# Side-chain changes in a minibinder against a Bacteroidota 8-oxo-dGTP diphosphatase

The target was 8-oxo-dGTP diphosphatase from Bacteroidota.

Target sequence: MNTEADVNDFIQNGYQEYLTHLSIDPVILGYHQQQLKILLLKWKGYKDWGLPGGFIKQREPLSKAAHRILKEKTSLSNLFLQQFYVFGDSPYRVQERSPQEFRDKFNLQVEDDNWLLKRTIAIGYFALVDYSKVRVQTDFFTEDYQWWDVAAVPKLLFDHNEAIDKALLTLRLQIYHQPIGYNLLPEKFTLPEIHSLYESILGKELDQRNFAKKLIALGLIQKLEERRSIGAHRSPYLYQFVKEKYEQALQEGIVHTY

Starting binder sequence: MLSPSTEKNLEQLFEELMRELFGDDDGDDDDDDFYDDFYDDDDDDDDDDDDDDRAERRRARRIMRLARQLYEEIKNDPEAFEFVLRLMNKRA

Predicted complex (target, then binder):
Amino acid sequence: MNTEADVNDFIQNGYQEYLTHLSIDPVILGYHQQQLKILLLKWKGYKDWGLPGGFIKQREPLSKAAHRILKEKTSLSNLFLQQFYVFGDSPYRVQERSPQEFRDKFNLQVEDDNWLLKRTIAIGYFALVDYSKVRVQTDFFTEDYQWWDVAAVPKLLFDHNEAIDKALLTLRLQIYHQPIGYNLLPEKFTLPEIHSLYESILGKELDQRNFAKKLIALGLIQKLEERRSIGAHRSPYLYQFVKEKYEQALQEGIVHTY
Amino acid sequence: MLSPSTEKNLEQLFEELMRELFGDDDGDDDDDDFYDDFYDDDDDDDDDDDDDDRAERRRARRIMRLARQLYEEIKNDPEAFEFVLRLMNKRA
């Protein structure tokens, strides 16, 4: 959406292609320099950052909309996605937007009953991406994108700080029983690297021995003969996730519970 | 608004998960030897203590089960989700 004509068509006629009242707010997470990172967007005319949200097409399955929006924002396909929450309760979510905001921020005239002014319910997804492969794409409304440490996220637009907190709670609970951490690390990694990943997700220091011991004991990661080639430094062993063992460990627990 | 019995159940699950994750483990013999295994092939044999390995496997499975159970309790209940989020933030 890059021309003034495209923008005007979206404003005036977008309700024909997109659902009114519904959006997707993706929390896009990567891992870089020993920190969990989140991809945020700055809209033209706003001083605060926000989530790179999008709309759902009229005949589009919800999960396909989530993947399409992420591809539009990151240029990546086949990402891990998880729906984690539906945002409809904050004062922001129950109010209509004013036409004055569009005039002031974008120099665009909209009718009082324009579909973009209606209250929205946002469906929250979080995505785990390879930080190094993301290629952001801007449009007419976008000023910039930036990766932020999740621990240093500023005040965001709307209810987006709440969205990140809830995505992190979900990720924290999921990382222990779903094999999703491999989305954030290279295929082969050292124990300090996965330890640092888990600390950044949990926001808390972990006893390194106890943490690694648990993962190894379940066979959820396995030691490789291969070592990290580091010039004058010691050569640490590499490890990898064993995805099949996650599923097996969960099934064994489920069978005994039911 | 969650009932008092629901809040107590969620809090018990959360506290048990936190205890298994971060509580005092008998292995507070944190050691530089385990760190050295990251870097050197020193003939470290992980088979030195099979009973200890069995205990760790059981604890790790409890953690997995508790985390899944807590998530299943909150994933479709916004009030429960918010309650557990407050518990998590209180420990931060």
């Amino acid at each position: 959406m890059n021309t003034e004509a495209d923008v005007n068509d979206f404003i005036q006629n977008g309700y024909q292609e997109y659902l009114t009242h519904l959006s997707i707010d993706p929390v896009i997470l990567g891992y870089h320099q020993q920190q969990l990172k989140i991809l945020l967007l700055k809209w033209k005319g706003y001083k605060d950052w926000g989530l790179p949200g999008g709309f759902i097409k009229q005949r589009e399955p919800l999960s396909k909309a989530a993947h399409r929006i992420l591809k539009e924002k990151t240029s990546l396909s086949n990402l891990f996605l998880q729906q984690f929450y539906v945002f409809g309760d904050s004062p922001y979510r129950v109010q209509e937007r004013s036409p004055q905001e569009f005039r002031d921020k974008f120099n665009l005239q909209v009718e009082d009953d324009n579909w973009l002014l209606k209250r929205t319910i946002a469906i929250g997804y979080f995505a785990l991406v390879d930080y190094s492969k993301v290629r952001v794409q801007t449009d007419f409304f976008t000023e910039d994108y930036q990766w932020w440490d999740v621990a240093a996220v500023p005040k965001l637009l709307f209810d987006h700080n709440e969205a990140i907190d809830k995505a992190l709670l979900t990720l924290r609970l999921q990382i222990y029983h779903q094999p999703i951490g491999y989305n954030l690390l290279p295929e082969k990694f050292t124990l300090p690297e996965i330890h640092s990943l888990y600390e950044s997700i949990l926001g808390k220091e972990l006893d390194q021995r106890n943490f690694a011991k648990k993962l190894i004991a379940l066979g959820l990661i396995q030691k490789l003969e291969e070592r990290r080639s580091i010039g004058a430094h010691r050569s640490p062993y590499l490890y990898q996730f064993v995805k099949e063992k996650y599923e097996q460990a969960l099934q064994e627990g489920i069978v005994h519970t039911y | 608004m969650l009932s008092p019995s629901t809040e107590k159940n969620l809090e018990q699950l959360f506290e048990e998960l936190m205890r298994e994750l971060f509580g005092d483990d008998d292995g507070d013999d944190d050691d530089d030897d385990f760190y050295d295994d990251f870097y050197d092939d020193d003939d470290d044999d992980d088979d030195d203590d099979d009973d200890d390995d069995r205990a760790e496997r059981r604890r790790a499975r409890r953690i997995m089960r508790l985390a899944r159970q807590l998530y299943e309790e909150i994933k479709n209940d916004p009030e429960a989700f918010e309650f557990v989020l407050r518990l998590m933030n209180k420990r931060a």

All structures and binding outcomes described here came from computation, and none was measured.

## Helix contacts and the acidic loop

The first variant combined F22L, D29Q, M64A and L70Y. Binder F22 lay against target L202, K204 and L206, M64 against target H177 and L218, and L70 against target L173, while D29 had no stable partner. Computed binding went down sharply. The binder could no longer be placed reliably, perhaps because shortening F22 and M64 removed nonpolar surface from separate patches.

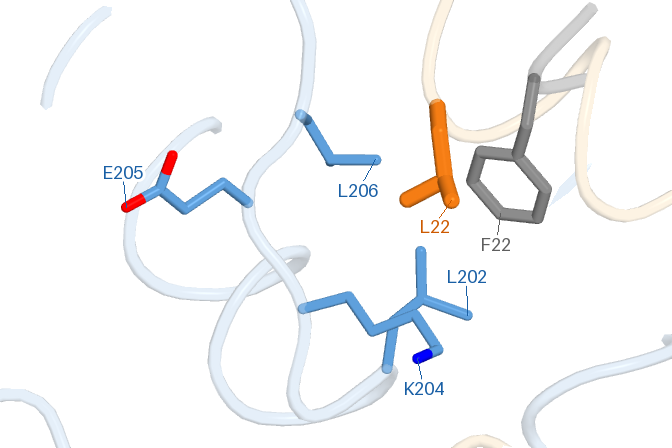
F22L beside target L202, K204 and L206, with the old side chain in gray, the new one in orange and target residues in blue. Throughout, dashed lines are the polar contacts of just the one model drawn; a bond that most other predictions lack is treated as absent in the text.

L21V, D30E, A60T and Y71T were also made on the starting design. Binder L21 touched target Y176, D30 grazed target R209, and A60 met target L218. Y71 hydrogen-bonded to target Q82 and covered target T170, L173 and Q174. The calculation strongly disfavored this variant and gave no dependable binding geometry. Threonine probably could not span the surface that tyrosine had reached, although that change was not isolated.

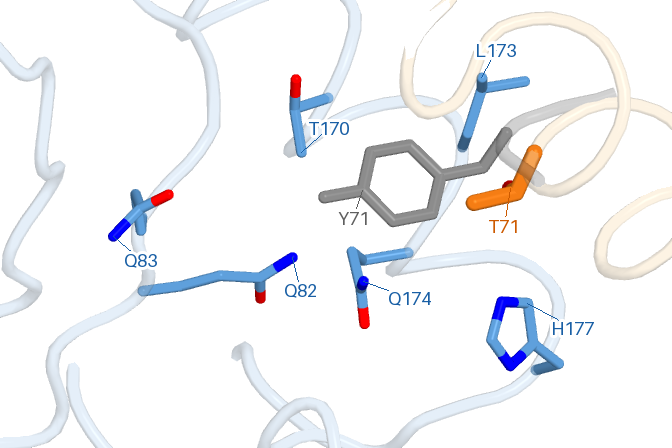
Y71T with target Q82, T170, L173 and Q174.

D24P and F38Y altered the binder's acidic loop. D24 had no lasting contact, whereas F38 rested on target L191, P192 and Q208 and made a backbone hydrogen bond with target Y237. The variant scored above the start, and both changes were kept. Y38 touched target P192 and A212 and hydrogen-bonded to the backbone of target Q208. Either this polar contact or a stiffening of the loop by P24, which found no partner, may have helped.

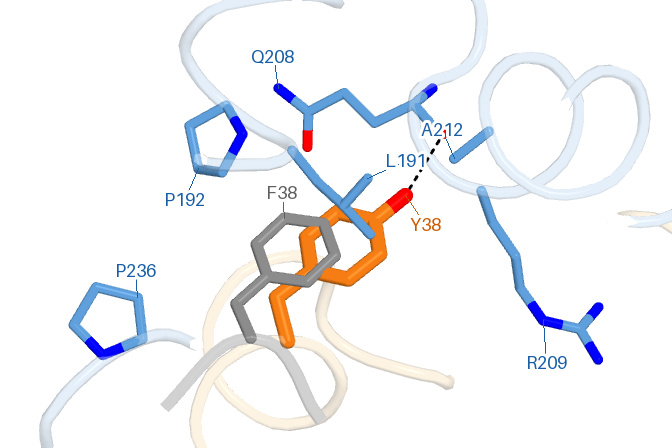
F38Y with target L191, P192, Q208 and A212.

The next variant carried D25T, D28S, Y38V and A60Y. Binder D25 hydrogen-bonded to target N210, which D28 brushed; Y38 held the contacts just described, and A60 sat against target K214 and L218. The set was expected to reduce affinity greatly and was dropped. T25 lost the hydrogen bond, V38 reached only target L191, and Y60 only target L218. Salt bridges from binder E56 and R61 to target K214 and E252 also disappeared, suggesting that a bulky ring at position 60 disturbed helix 2.

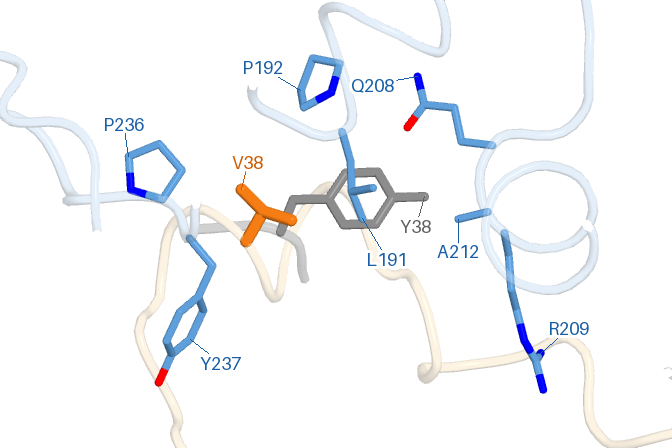
Y38V with target L191, P192, Q208 and A212.

F34I, Y38F, R61Q and F81H followed. Binder F34 skimmed target L191, Y38 bonded to the backbone of target Q208, R61 touched target L218 and paired with target E252, and F81 lay on target Y85, K166 and L169. This variant scored far below the best design so far. I34 gained contacts and H81 kept the same neighbors, but the hydrogen bond at 38 and the salt bridge at 61 were gone. A more polar ring against target L169 may have contributed to the decline.

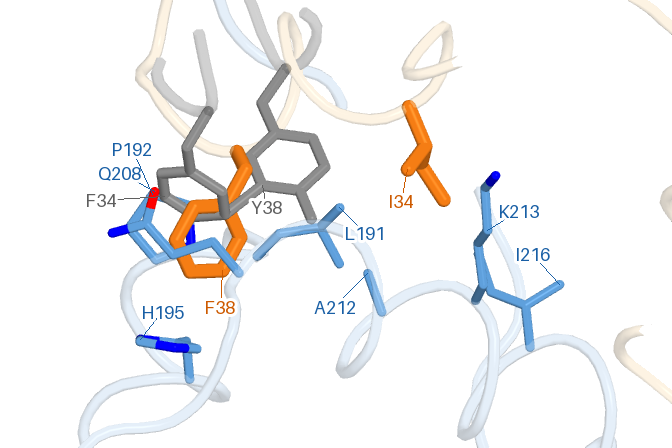
Y38F and F34I with target L191, P192, Q208, A212 and I216.

Another variant brought together L17Y, Y38A, D41S and R57K. Binder L17 lightly touched target L173, Y38 sat by target P192, Q208 and A212, D41 grazed target R227 and Y237, and R57 met target A217. Computed binding was essentially unchanged, and the changes were not kept. A38, S41 and K57 made little or no contact, while Y17 lay on target L173 and hydrogen-bonded to the backbone of target R172. Either Y17 offset the losses or the ring at 38 was dispensable.

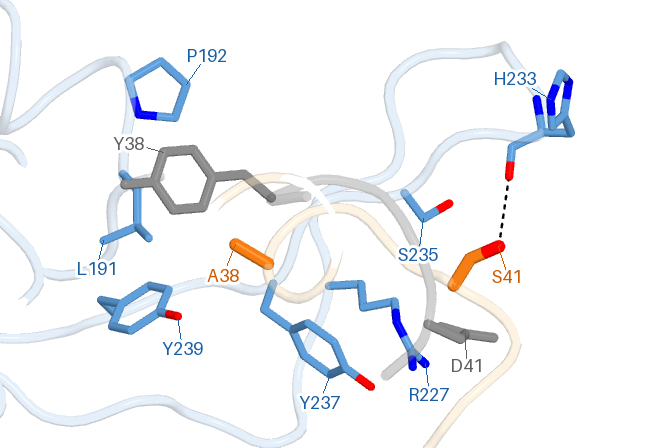
Y38A and D41S with target L191, P192, R227 and Y237.

## The helical face and its flanking loop

M64L and F81T changed residues in helices 2 and 3. Binder M64 reached target H177, L218, L220, Y246, A249 and L250, and F81 covered target Y85, K166 and L169. The pair was disfavored by the calculation. L64 gained target Y176 but lost target Y246, A249 and L250, and T81 no longer reached target L169. Reduced nonpolar coverage at either site was a plausible cause.

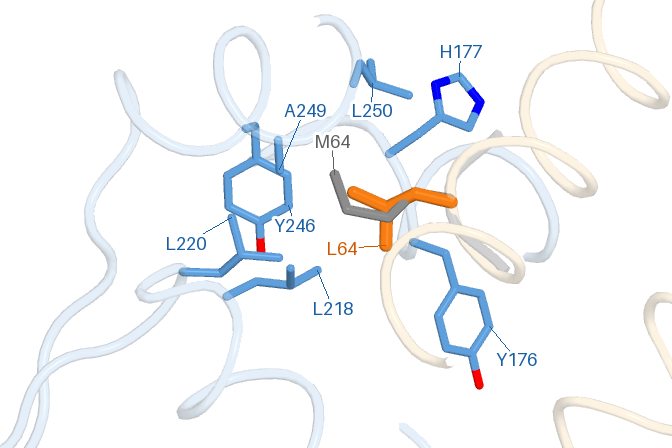
M64L with target Y176, H177, L218, L220 and L250.

A67Y and E82W replaced an alanine that faced target L173 and a glutamate that formed a salt bridge with target K166, near the like charge of target E162. Computed binding fell steeply, and no trustworthy arrangement of the complex emerged. Tyrosine may have been too large for the space at 67, and tryptophan could not have preserved the charge pair.

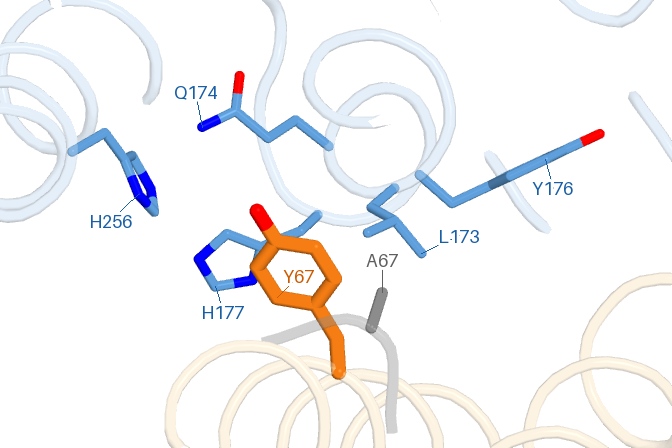
A67Y with target L173, Y176 and H177.

F22Y, R59M, R65S and L85R were tried together. Binder F22 occupied the target patch of L202, K204 and L206, R59 lay against the similarly charged target K214, R65 brushed target L250, G253 and I254, and L85 touched target D165, K166 and L169. A large loss of affinity was predicted. With the binder's placement uncertain, the cause was unclear, though polar groups at 22 and 85 may have been costly beside the target's leucines.

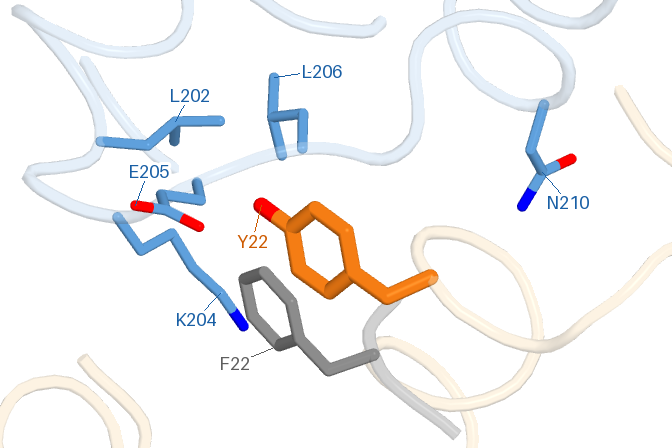
F22Y with target L202, K204 and L206.

The following variant contained D40W, R59Y, R61H and L85M. Binder D40 and R61 formed salt bridges with target R234 and E252, respectively; R59 adjoined target K214, and L85 target D165, K166 and L169. It scored well below the best design so far, a large drop. Y59 and M85 kept their neighbors and H61 hydrogen-bonded to the backbone of target A249, but W40 found no partner. Losing both salt bridges may have mattered, although the one at 61 had also vanished in the L17Y variant without a net penalty.

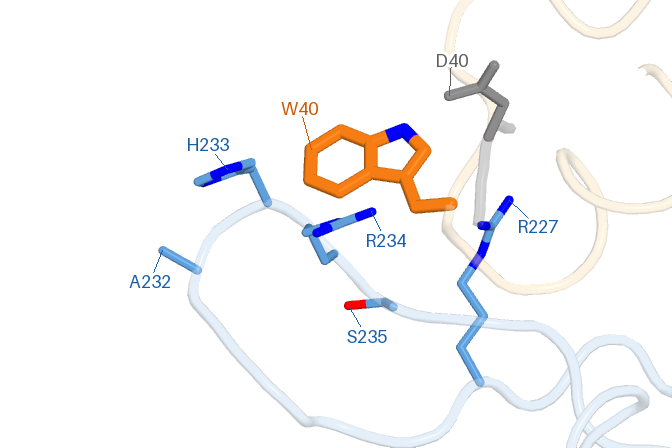
D40W near target R227, H233 and R234, with the old binder superimposed on the new pose.

D25N, D42W, R68H and I74F came next. Binder D25 hydrogen-bonded to target N210, D42 skimmed target K223 and Y237, R68 lay along target H177 and L250, and I74 touched target L169. The calculation heavily disfavored the combination and could not settle on a bound position. Crowding by F74 and the loss of negative charge near a basic target surface were both possible explanations.

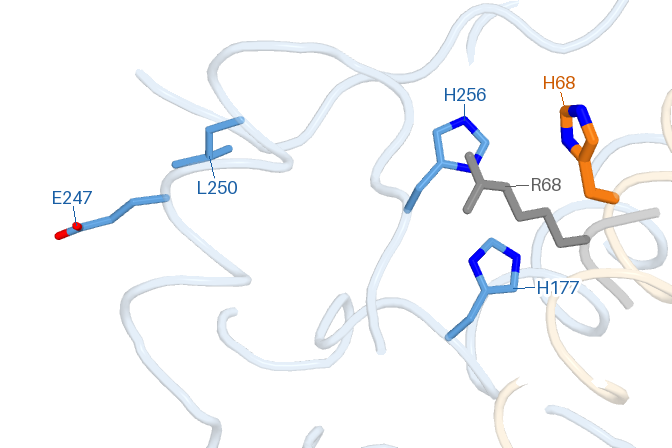
R68H with target H177, E247 and L250.

## Charged edges and the patch around target L169

G23D, Y39D, E56Y and M88D were then introduced. Binder G23 had no stable contact, Y39 leaned on target R234, E56 touched target K213 and paired with target K214, and M88 only grazed target L169 and R172. Computed binding went up, and all four changes were carried forward. D88 lay against target L169 and formed a salt bridge with target R172, while Y56 touched target K213 and hydrogen-bonded to target N210. D23 and D39 had no steady partners. The new charge pair may have helped, and the gain came despite loss of the bridge between binder D40 and target R234.

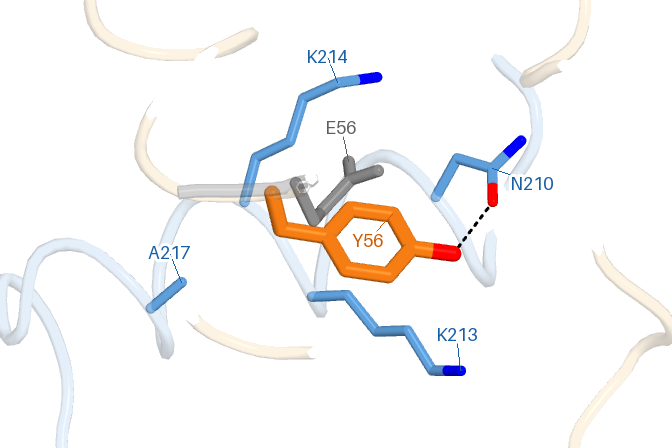
E56Y with target N210, K213 and K214.

L17A, Y35A, R57L and F81Y were made on this background. Binder L17 brushed target L173, Y35 had no lasting contact, R57 met target A217, and F81 covered target Y85, K166 and L169. The variant was expected to reduce affinity. Y81 added hydrogen bonds to target T170 and the backbone of target K166, and L57 also reached target L218. However, the binder shifted, separating its L70 and Y71 from target L173 and Q174, respectively. The new bonds may not have repaid the disturbed packing.

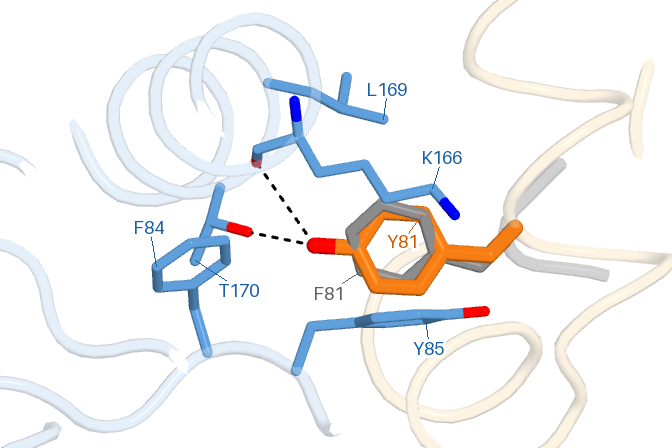
F81Y with target Y85, K166, L169 and T170.

R57K and E82D changed an arginine resting on target A217 and a glutamate paired with target K166 near target E162. The variant scored about level with the best design so far and was not adopted. K57 touched target A217 and L218, and D82 kept both the salt bridge and its acidic neighbor. Conserving the charges was apparently enough.

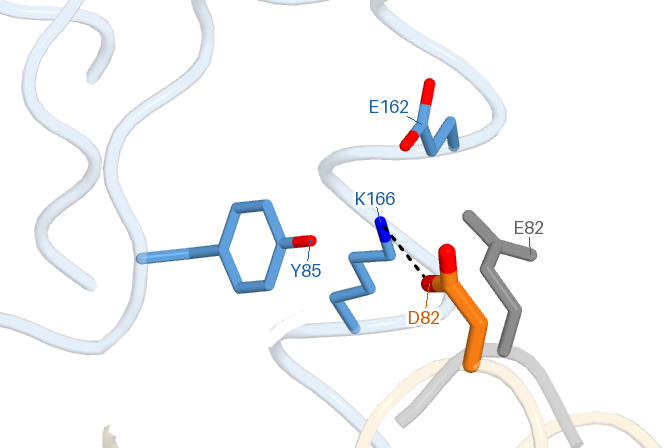
E82D with target Y85, E162 and K166.

## Helix 2 and the C-terminal region

M64R, A67S, K75M and A92N formed the next variant. Binder M64 now touched target Y176 and H177, and A67 target L173 and Y176, while K75 and A92 had no steady partners. The calculation favored this set, and it was retained. M75 made a new nonpolar contact with target F84, R64 lay along target H177 and L218, S67 stayed on target L173, and N92 grazed target R172, L202 and G203. Binder D25 also gained backbone hydrogen bonds to target D207 and R209. Extending the nonpolar surface at 75 was a plausible benefit, but no change was tested alone.

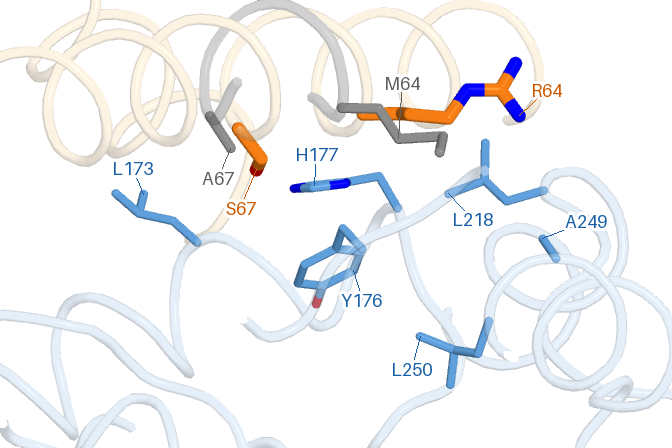
M64R and A67S with target L173, Y176, H177 and L218.

Y56M and L85N replaced a tyrosine lying on target N210, K213 and K214 and a leucine touching target D165, K166 and L169. Predicted affinity hardly moved, so the best design so far stood. M56 kept the same neighbors, suggesting that a ring was unnecessary there. N85 retained only target K166, a loss possibly balanced by a new contact between binder F81 and target F84.

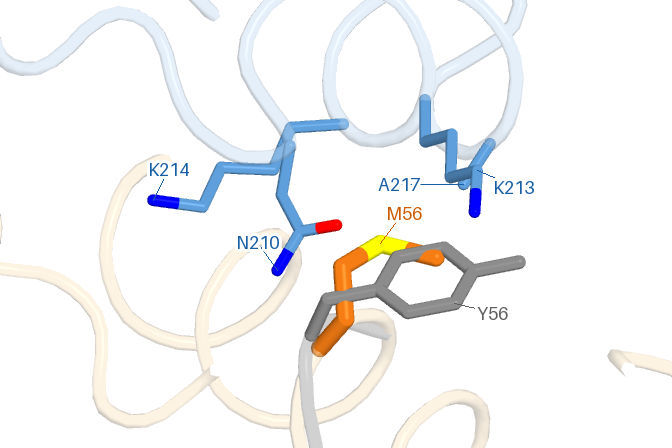
Y56M with target N210, K213 and K214.

## The interface as a whole

The best design overall carried G23D, D24P, F38Y, Y39D, E56Y, M64R, A67S, K75M, M88D and A92N. It scored far above the start, and its interface was predicted with confidence.

Final binder sequence: MLSPSTEKNLEQLFEELMRELFDPDDGDDDDDDFYDDYDDDDDDDDDDDDDDDRAYRRRARRIRRLSRQLYEEIMNDPEAFEFVLRLDNKRN

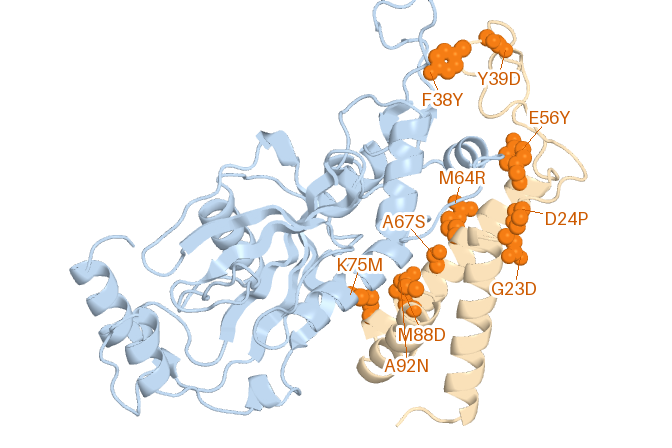
The whole final complex, with the target in pale blue, the binder in pale orange and side chains that differ from the start as orange spheres.

The predictions favored a largely nonpolar helical face over target Y85, L169 and L173, supplied by binder L70, Y71, I74, F81 and V84 and extended to target F84 by M75. Binder Y71 also hydrogen-bonded to target Q82, L21 and I63 covered target Y176, and F22 covered target L202 and L206. Favored designs had small side chains at binder positions 60 and 67 and a long, flexible one at 64. Around this face, acidic binder residues at 25, 82 and 88 paired with target K214, K166 and R172, respectively.

The calculation disfavored every variant that replaced binder F22, Y71 or F81 or put tyrosine at 60 or 67, and extra hydrogen bonds did not guarantee a gain. Binder positions 38, 56, 57 and 85 tolerated some substitutions. Because changes always came in groups, these preferences remained inferences. Overall, the predictions favored preserving the aromatic contacts of the helices, avoiding bulk where helix 2 approached the target closely, and adding complementary contacts at the edges.